The binder, an antibody Fv, covers a face of β-strands and adjoining loops on a quercetin dioxygenase-like cupin family protein from Lonepinella. All structures and shifts in binding here are a computer model's predictions, not measurements.

Target: MKKVLSLLAITTFALAHQAIAQESSPTTVKIETGTQAGKVLTEKGRVFVNQSGTVVHGFFKAGDKMKRHNHDGYELFFTVLKGKANIVLDDKETHPINAGEILYFNGKHFINADFPEETEVLISLIKE

Starting Fv: VH: EVQLVESGGGLVQPGGSLRLSCEASEILLKNYFMNWVRQAPGKGLEWVSIILISGGAYYADSVKGRFTISRDNSKNTMYLQMNSLRAEDTAVYYCARQSHTDELDFWGQGTLVTVSS VL: QSVLTQPPSVSAAPGQKVTISCSGSSSIIGNYGVSWYQQLPGTAPKLLIYDNKRRSSGIPDRFSGSKSGTSATLGITGLQTGDEADYYCGTEDIFTFTFVFGGGTKLTVL

Predicted structure:
Amino acid sequence: MKKVLSLLAITTFALAHQAIAQESSPTTVKIETGTQAGKVLTEKGRVFVNQSGTVVHGFFKAGDKMKRHNHDGYELFFTVLKGKANIVLDDKETHPINAGEILYFNGKHFINADFPEETEVLISLIKE
Amino acid sequence: EVQLVESGGGLVQPGGSLRLSCEASEILLKNYFMNWVRQAPGKGLEWVSIILISGGAYYADSVKGRFTISRDNSKNTMYLQMNSLRAEDTAVYYCARQSHTDELDFWGQGTLVTVSS
Amino acid sequence: QSVLTQPPSVSAAPGQKVTISCSGSSSIIGNYGVSWYQQLPGTAPKLLIYDNKRRSSGIPDRFSGSKSGTSATLGITGLQTGDEADYYCGTEDIFTFTFVFGGGTKLTVL
Repeated sequence: MKKVLSLLAITTFALAHQAIAQESSPTTVKIETGTQAGKVLTEKGRVFVNQSGTVVHGFFKAGDKMKRHNHDGYELFFTVLKGKANIVLDDKETHPINAGEILYFNGKHFINADFPEETEVLISLIKE
Repeated sequence: EVQLVESGGGLVQPGGSLRLSCEASEILLKNYFMNWVRQAPGKGLEWVSIILISGGAYYADSVKGRFTISRDNSKNTMYLQMNSLRAEDTAVYYCARQSHTDELDFWGQGTLVTVSS
Repeated sequence: QSVLTQPPSVSAAPGQKVTISCSGSSSIIGNYGVSWYQQLPGTAPKLLIYDNKRRSSGIPDRFSGSKSGTSATLGITGLQTGDEADYYCGTEDIFTFTFVFGGGTKLTVL
């Protein structure tokens, strides 16, 4: 898994593709850590991205909903950090998920959800 | 300077197909989420499709099942394959880079697709 | 689905100030950064403002952004005839990996 950090690259052009300019390393987190090995991720939203997947730190108010969608090609780990999520898979399979619990599902399945209270989640999308 | 150059637009009959290309310079497309956004004549911006760094693809409901976004990293080029074209697909199509903070920070000049009998 | 609503047009004289609003549901506007785009006649859109209030590189400080609750606002002071353009708000739904634009606002400088 590559980190979200640009690295310099000398222009390399396998014969006909001389377009690789000096570019920052692929991003594995939104902000570089400098000299530290780790970074505490406290921001809302997409907090980690690379070629292997994405981690989303999500916040919902009581009564919020997540509309029906899917993520073909990914494994999903839906973690409730605080609050509660009422998750529905494929319009039929209902999973109430409480704080400290994780719902795993393959991304081919459609998800929708409602949040009966203030809820904080961590959603990991891992490429298959 | 980052540049995104679209090509492949033109006149096509309803039910036809067209492939758009977006070639980038000064950046590697594989390191960014990349988007297609379209604008029908006299209308507003409509998001069409995104391809993620990991290769996942997502589409607006209006084009699902008909359009396919892809990327060829060896050519530093993104594509939009458009099949089963309809008159309402007539638009200027822009490619746009998504920054790591999620705004669309660089745009190409656009390429015109006209779907007409 | 969630639609970002903008007024269809605004106008003001050179040197004056305008604001352009963008409103949507709390699940979209309330959670993530709103960005603003300028489209001059016959040109591609250009990023003005991101993360609600941060100006893109090279954008003069007479362009400003803010967000409160379910509403975001683009402010333009010291209006110039060259500001005549269409202005769009936009935001990403980070859960569905989709992007949404407002309907756009035509600014006329009289």

Heavy- and light-chain residues are prefixed H: and L:, target residues have no prefix, and numbering is sequential along each chain. Each design is made from and compared with the parent sequence, the best so far.

The first design, H:p.Ser54Ala, changes a CDR-H2 serine that lies against Gln51 and Tyr74 and hydrogen-bonds to the latter. Computed binding goes down. Alanine keeps a backbone hydrogen bond to Lys127, but the Fv repositions and loses the Gln51 contact and the serine's bond to Tyr74, suggesting that the hydroxyl matters.

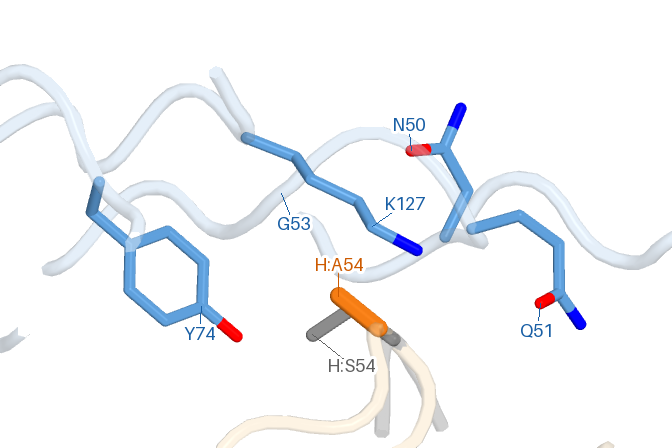
H:p.Ser54Ala near Gln51, Tyr74 and Lys127, with the old side chain gray, the new one orange and target residues blue. Here and below, any dashes link polar atoms that lie close in one sampled model; the description keeps to bonds found in a majority of the models.

H:p.Asn31Leu + L:p.Ser26Lys alters a CDR-H1 asparagine that grazes Pro26 and a CDR-L1 serine that grazes Lys61 and Asp64. Computed binding goes down sharply. The Fv sits differently, with the leucine making no lasting contact and the new lysine against Lys61. Like charges may repel there, but neither change is tested alone.

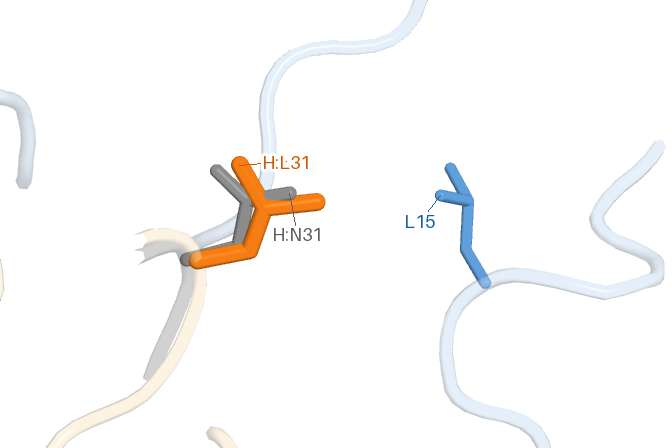
H:p.Asn31Leu with Leu15, the old binder superimposed on the new pose.

In H:p.Phe33Glu, the outgoing CDR-H1 ring rests against Arg46 and Val49. Computed binding goes up, and this becomes the parent sequence. Glutamate forms a salt bridge with Arg46, which already pairs with H:Asp102 and L:Glu92 in the starting design, so a complementary charge probably suits this spot better than a ring. H:His100 also gains a hydrogen bond to the Val29 backbone, and L:Phe97 reaches Val56.

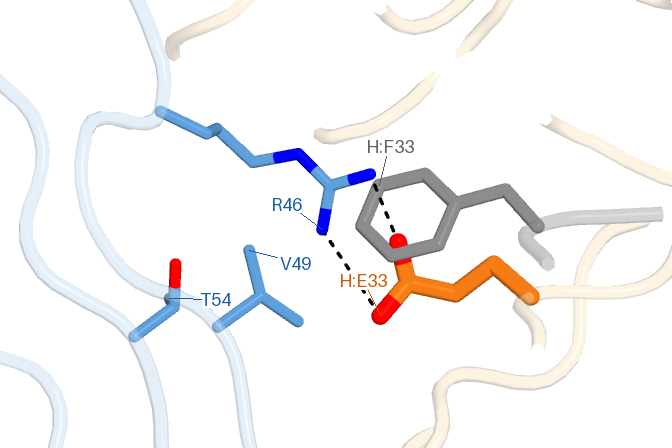
H:p.Phe33Glu with Arg46, Val49 and Thr54.

H:p.Ser54Ala is tried on this new parent sequence, where the serine still touches Gln51 and hydrogen-bonds to Tyr74. Again computed binding goes down. Alanine stays beside both residues, but the serine's bond is gone, as are those from H:Gly56 to Tyr74 and H:His100 to Val29. The missing hydroxyl is the likely common cause in both backgrounds.

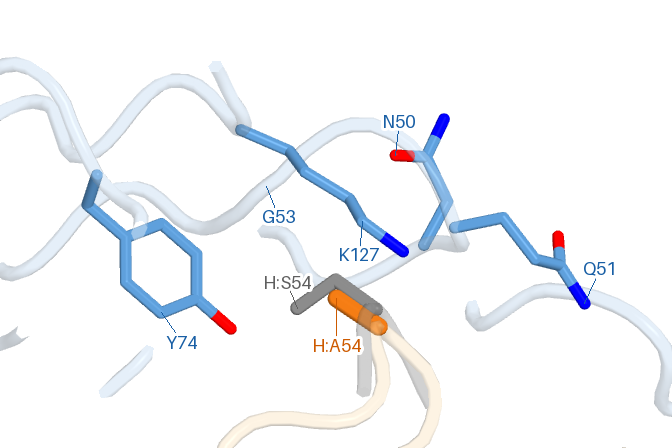
H:p.Ser54Ala with Gln51, Tyr74 and Lys127.

H:p.Leu52Gly removes a CDR-H2 side chain that only brushes Arg46 and Tyr74. Computed binding goes down steeply, and the model cannot place the Fv reliably. Such faint contacts do not explain the result; leucine may support the loop's shape, which flexible glycine would loosen.

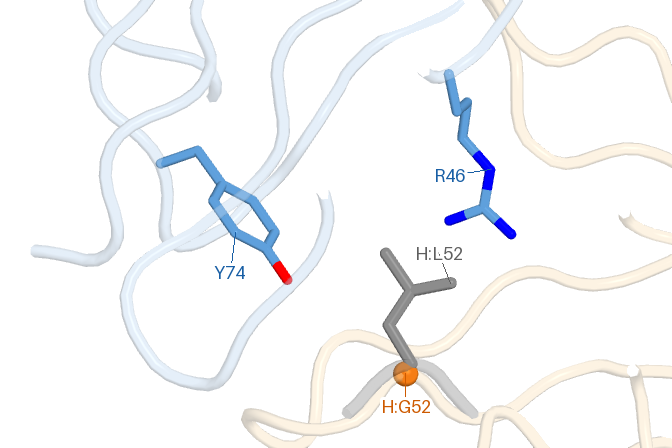
H:p.Leu52Gly with Arg46 and Tyr74, the variant superimposed on the earlier pose.

H:p.Glu26Lys + L:p.Phe95Tyr changes a CDR-H1 residue with no lasting target contact and a CDR-L3 ring nestled among Val56, Gly58, Phe60, Met66 and Ile123. Computed binding holds level. The lysine stays unengaged, while tyrosine keeps the ring's contacts and hydrogen-bonds to the Phe59 backbone. L:Ile94 loses Val56, and the H:His100 bond disappears. This hydrophobic pocket appears to tolerate an added hydroxyl.

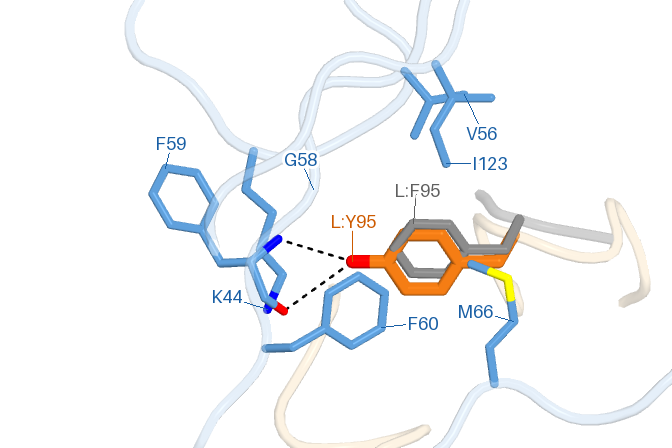
L:p.Phe95Tyr with Val56, Phe59, Phe60, Met66 and Ile123.

H:p.Leu52Ile + L:p.Phe95His replaces that same ring along with the leucine beside Arg46 and Tyr74. Computed binding goes down by a wide margin, and no dependable binding arrangement emerges. Smaller, more polar histidine may suit the pocket poorly, or β-branched isoleucine may disturb CDR-H2; the effects cannot be separated.

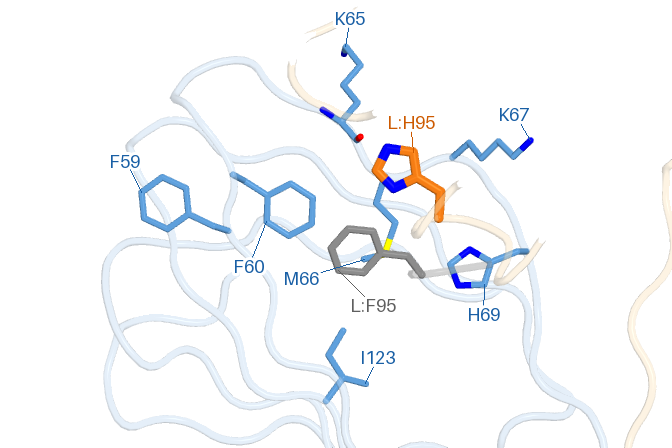
L:p.Phe95His with Phe60, Met66, His69 and Ile123, the variant superimposed on the earlier pose.

L:p.Phe97Tyr adds a hydroxyl to a CDR-L3 ring that contacts Arg46, Val56, His71 and Leu125. Here computed binding goes down. Tyrosine trades Val56 for Thr54 and finds no hydrogen-bond partner on the target, so burying its hydroxyl may be costly. Elsewhere, H:Leu28 gains contact and a backbone hydrogen bond with Glu23, while the H:His100 bond is lost.

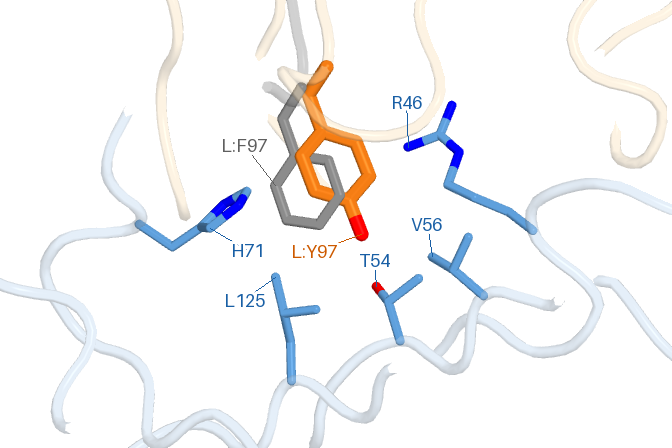
L:p.Phe97Tyr with Arg46, Thr54, Val56, His71 and Leu125.

L:p.Tyr32Phe removes the hydroxyl from a CDR-L1 residue that does not consistently reach the target. Computed binding is essentially unchanged, and phenylalanine is equally detached. The H:His100 bond to Val29 vanishes here too, which suggests that it contributes little.

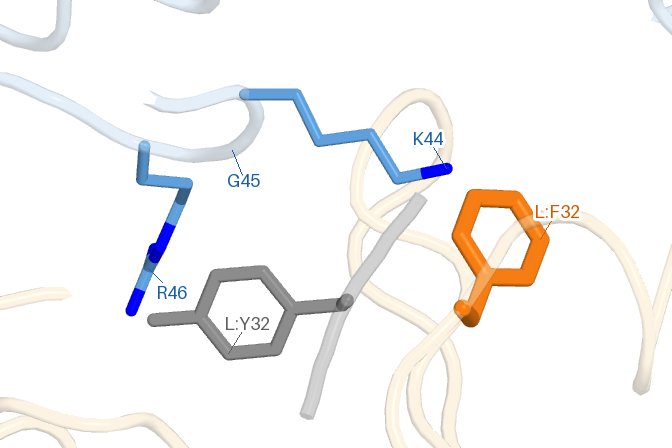
L:p.Tyr32Phe with Lys44, Gly45 and Arg46.

H:p.Ile27Thr + H:p.Ile53Met changes an unengaged CDR-H1 isoleucine and a CDR-H2 isoleucine lying on Val49, Asn50 and Gln51. Computed binding stays about the same. Threonine remains unengaged, methionine keeps Val49 and Asn50 but not Gln51, and the H:His100 bond drops out. This patch seems to accept different hydrophobic shapes.

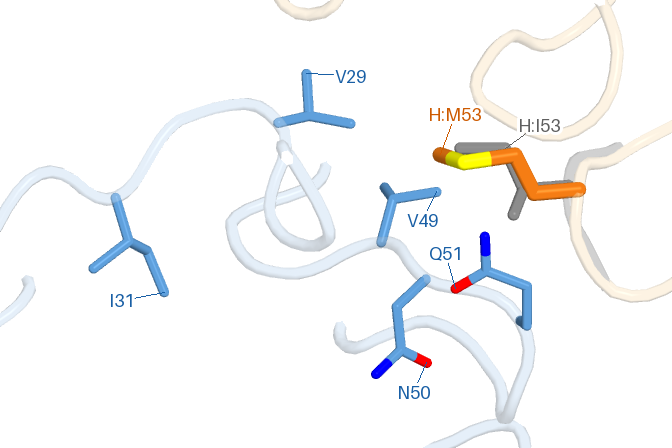
H:p.Ile53Met with Val29, Val49, Asn50 and Gln51.

H:p.Gly56Lys puts a long side chain on a CDR-H2 glycine whose backbone hydrogen-bonds to Tyr74. There is little difference in computed binding. The Fv moves, and lysine contacts Gly73, Tyr74 and Lys127 in place of that bond. L:Gly30 gains a backbone hydrogen bond to Lys44, while H:Ser54 loses its packing against Tyr74 and H:His100 its bond. Gains and losses may cancel.

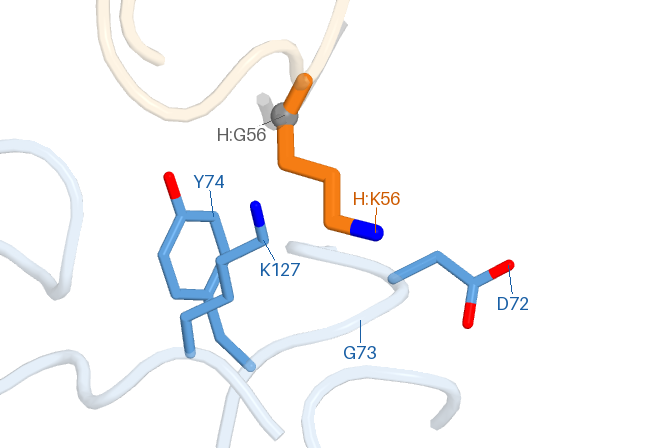
H:p.Gly56Lys with Gly73, Tyr74 and Lys127.

H:p.Ile53Val shortens the side chain on Val49, Asn50 and Gln51. Computed binding holds steady. Valine reaches the same residues, so the extra carbon is apparently dispensable, as is the H:His100 bond, absent once more.

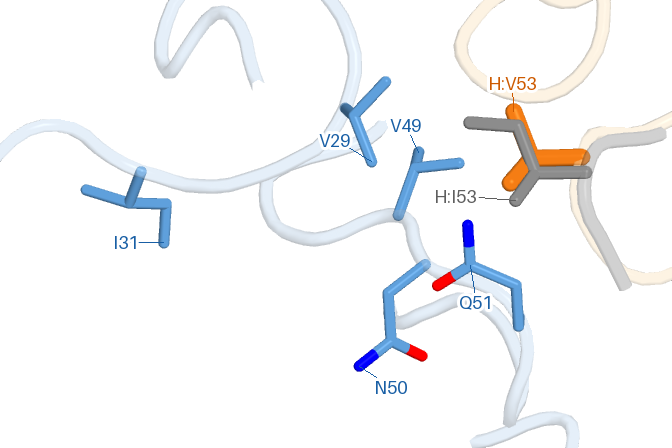
H:p.Ile53Val with Val49, Asn50 and Gln51.

With H:p.Leu28Tyr, a CDR-H1 leucine lacking persistent target contact becomes aromatic. Computed binding remains comparable. The H:His100 bond is again missing, and tyrosine finds no stable partner, which probably leaves its bulk unused.

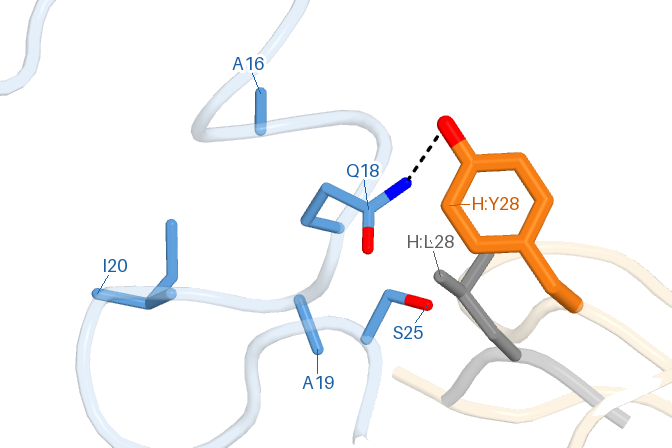
H:p.Leu28Tyr with Gln18, Ala19, Ile20 and Ser25.

L:p.Thr96Ser takes a methyl group from a CDR-L3 residue touching Lys67 and His69. Computed binding hardly moves. Serine keeps only His69, implying that the Lys67 contact adds little.

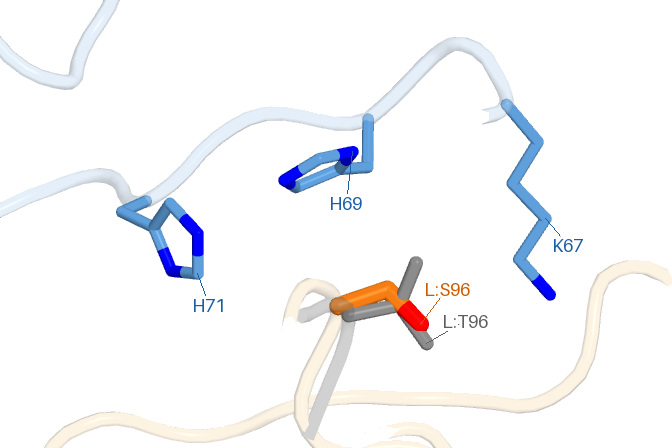
L:p.Thr96Ser with Lys67, His69 and His71.

H:p.Ile53Leu + L:p.Ser27Ile changes the isoleucine on Val49, Asn50 and Gln51 and a CDR-L1 serine that skims Asp64 and Lys65. Computed binding goes up, and both changes are kept. Leucine exchanges Gln51 for Val29, while the new isoleucine lies against Phe60, Asp64 and Lys65. H:Asn31 and L:Gly30 gain backbone hydrogen bonds to Thr28 and Lys44, respectively, and H:His100 contacts Thr28. Broader hydrophobic contact is a plausible reason, though neither change can be credited alone.

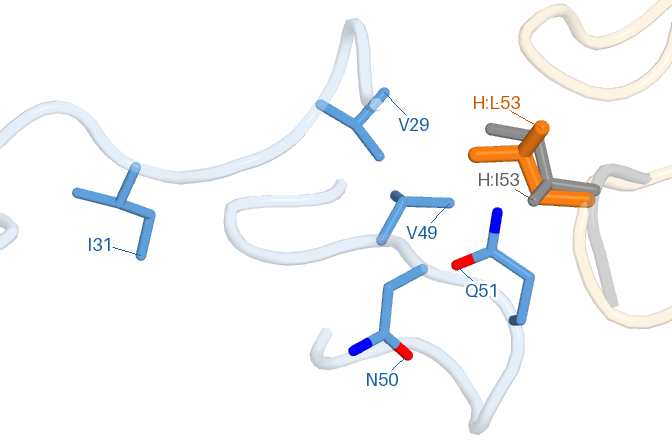
H:p.Ile53Leu with Val29, Val49, Asn50 and Gln51.

The best design overall is H:p.Phe33Glu + H:p.Ile53Leu + L:p.Ser27Ile. It has a confidently modelled interface and higher computed binding than the starting Fv.

Final Fv: VH: EVQLVESGGGLVQPGGSLRLSCEASEILLKNYEMNWVRQAPGKGLEWVSIILLSGGAYYADSVKGRFTISRDNSKNTMYLQMNSLRAEDTAVYYCARQSHTDELDFWGQGTLVTVSS VL: QSVLTQPPSVSAAPGQKVTISCSGSSIIIGNYGVSWYQQLPGTAPKLLIYDNKRRSSGIPDRFSGSKSGTSATLGITGLQTGDEADYYCGTEDIFTFTFVFGGGTKLTVL

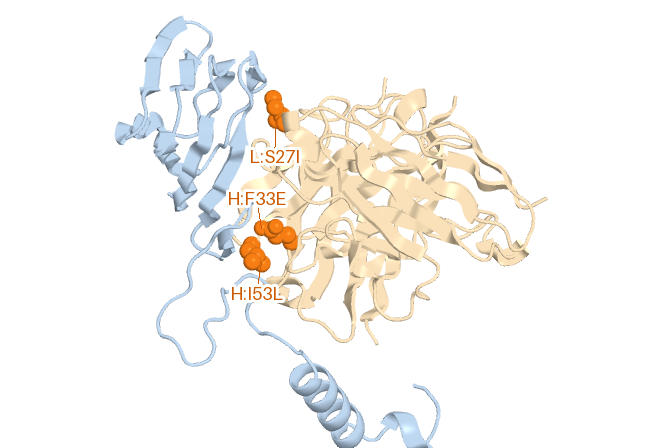
The final complex, with the target pale blue, the binder pale orange and side chains that differ from the start as orange spheres.

Against this target, the predictions favor acidic side chains around Arg46, with H:Glu33 joining H:Asp102 and L:Glu92. They favor a large aromatic at L:95, phenylalanine or tyrosine, in the pocket lined by Val56, Phe60, Met66 and Ile123, and phenylalanine at L:97 against His71 and Leu125. H:Ser54 is preferred for its hydroxyl toward Tyr74, and H:Leu52 is best retained despite its sparse contacts. H:53 accepts several hydrophobic side chains over Val49, with leucine favored in combination with L:Ile27 near Phe60. The predictions argue against alanine at H:54, glycine at H:52 and tyrosine at L:97, and against the pairs H:p.Asn31Leu + L:p.Ser26Lys and H:p.Leu52Ile + L:p.Phe95His.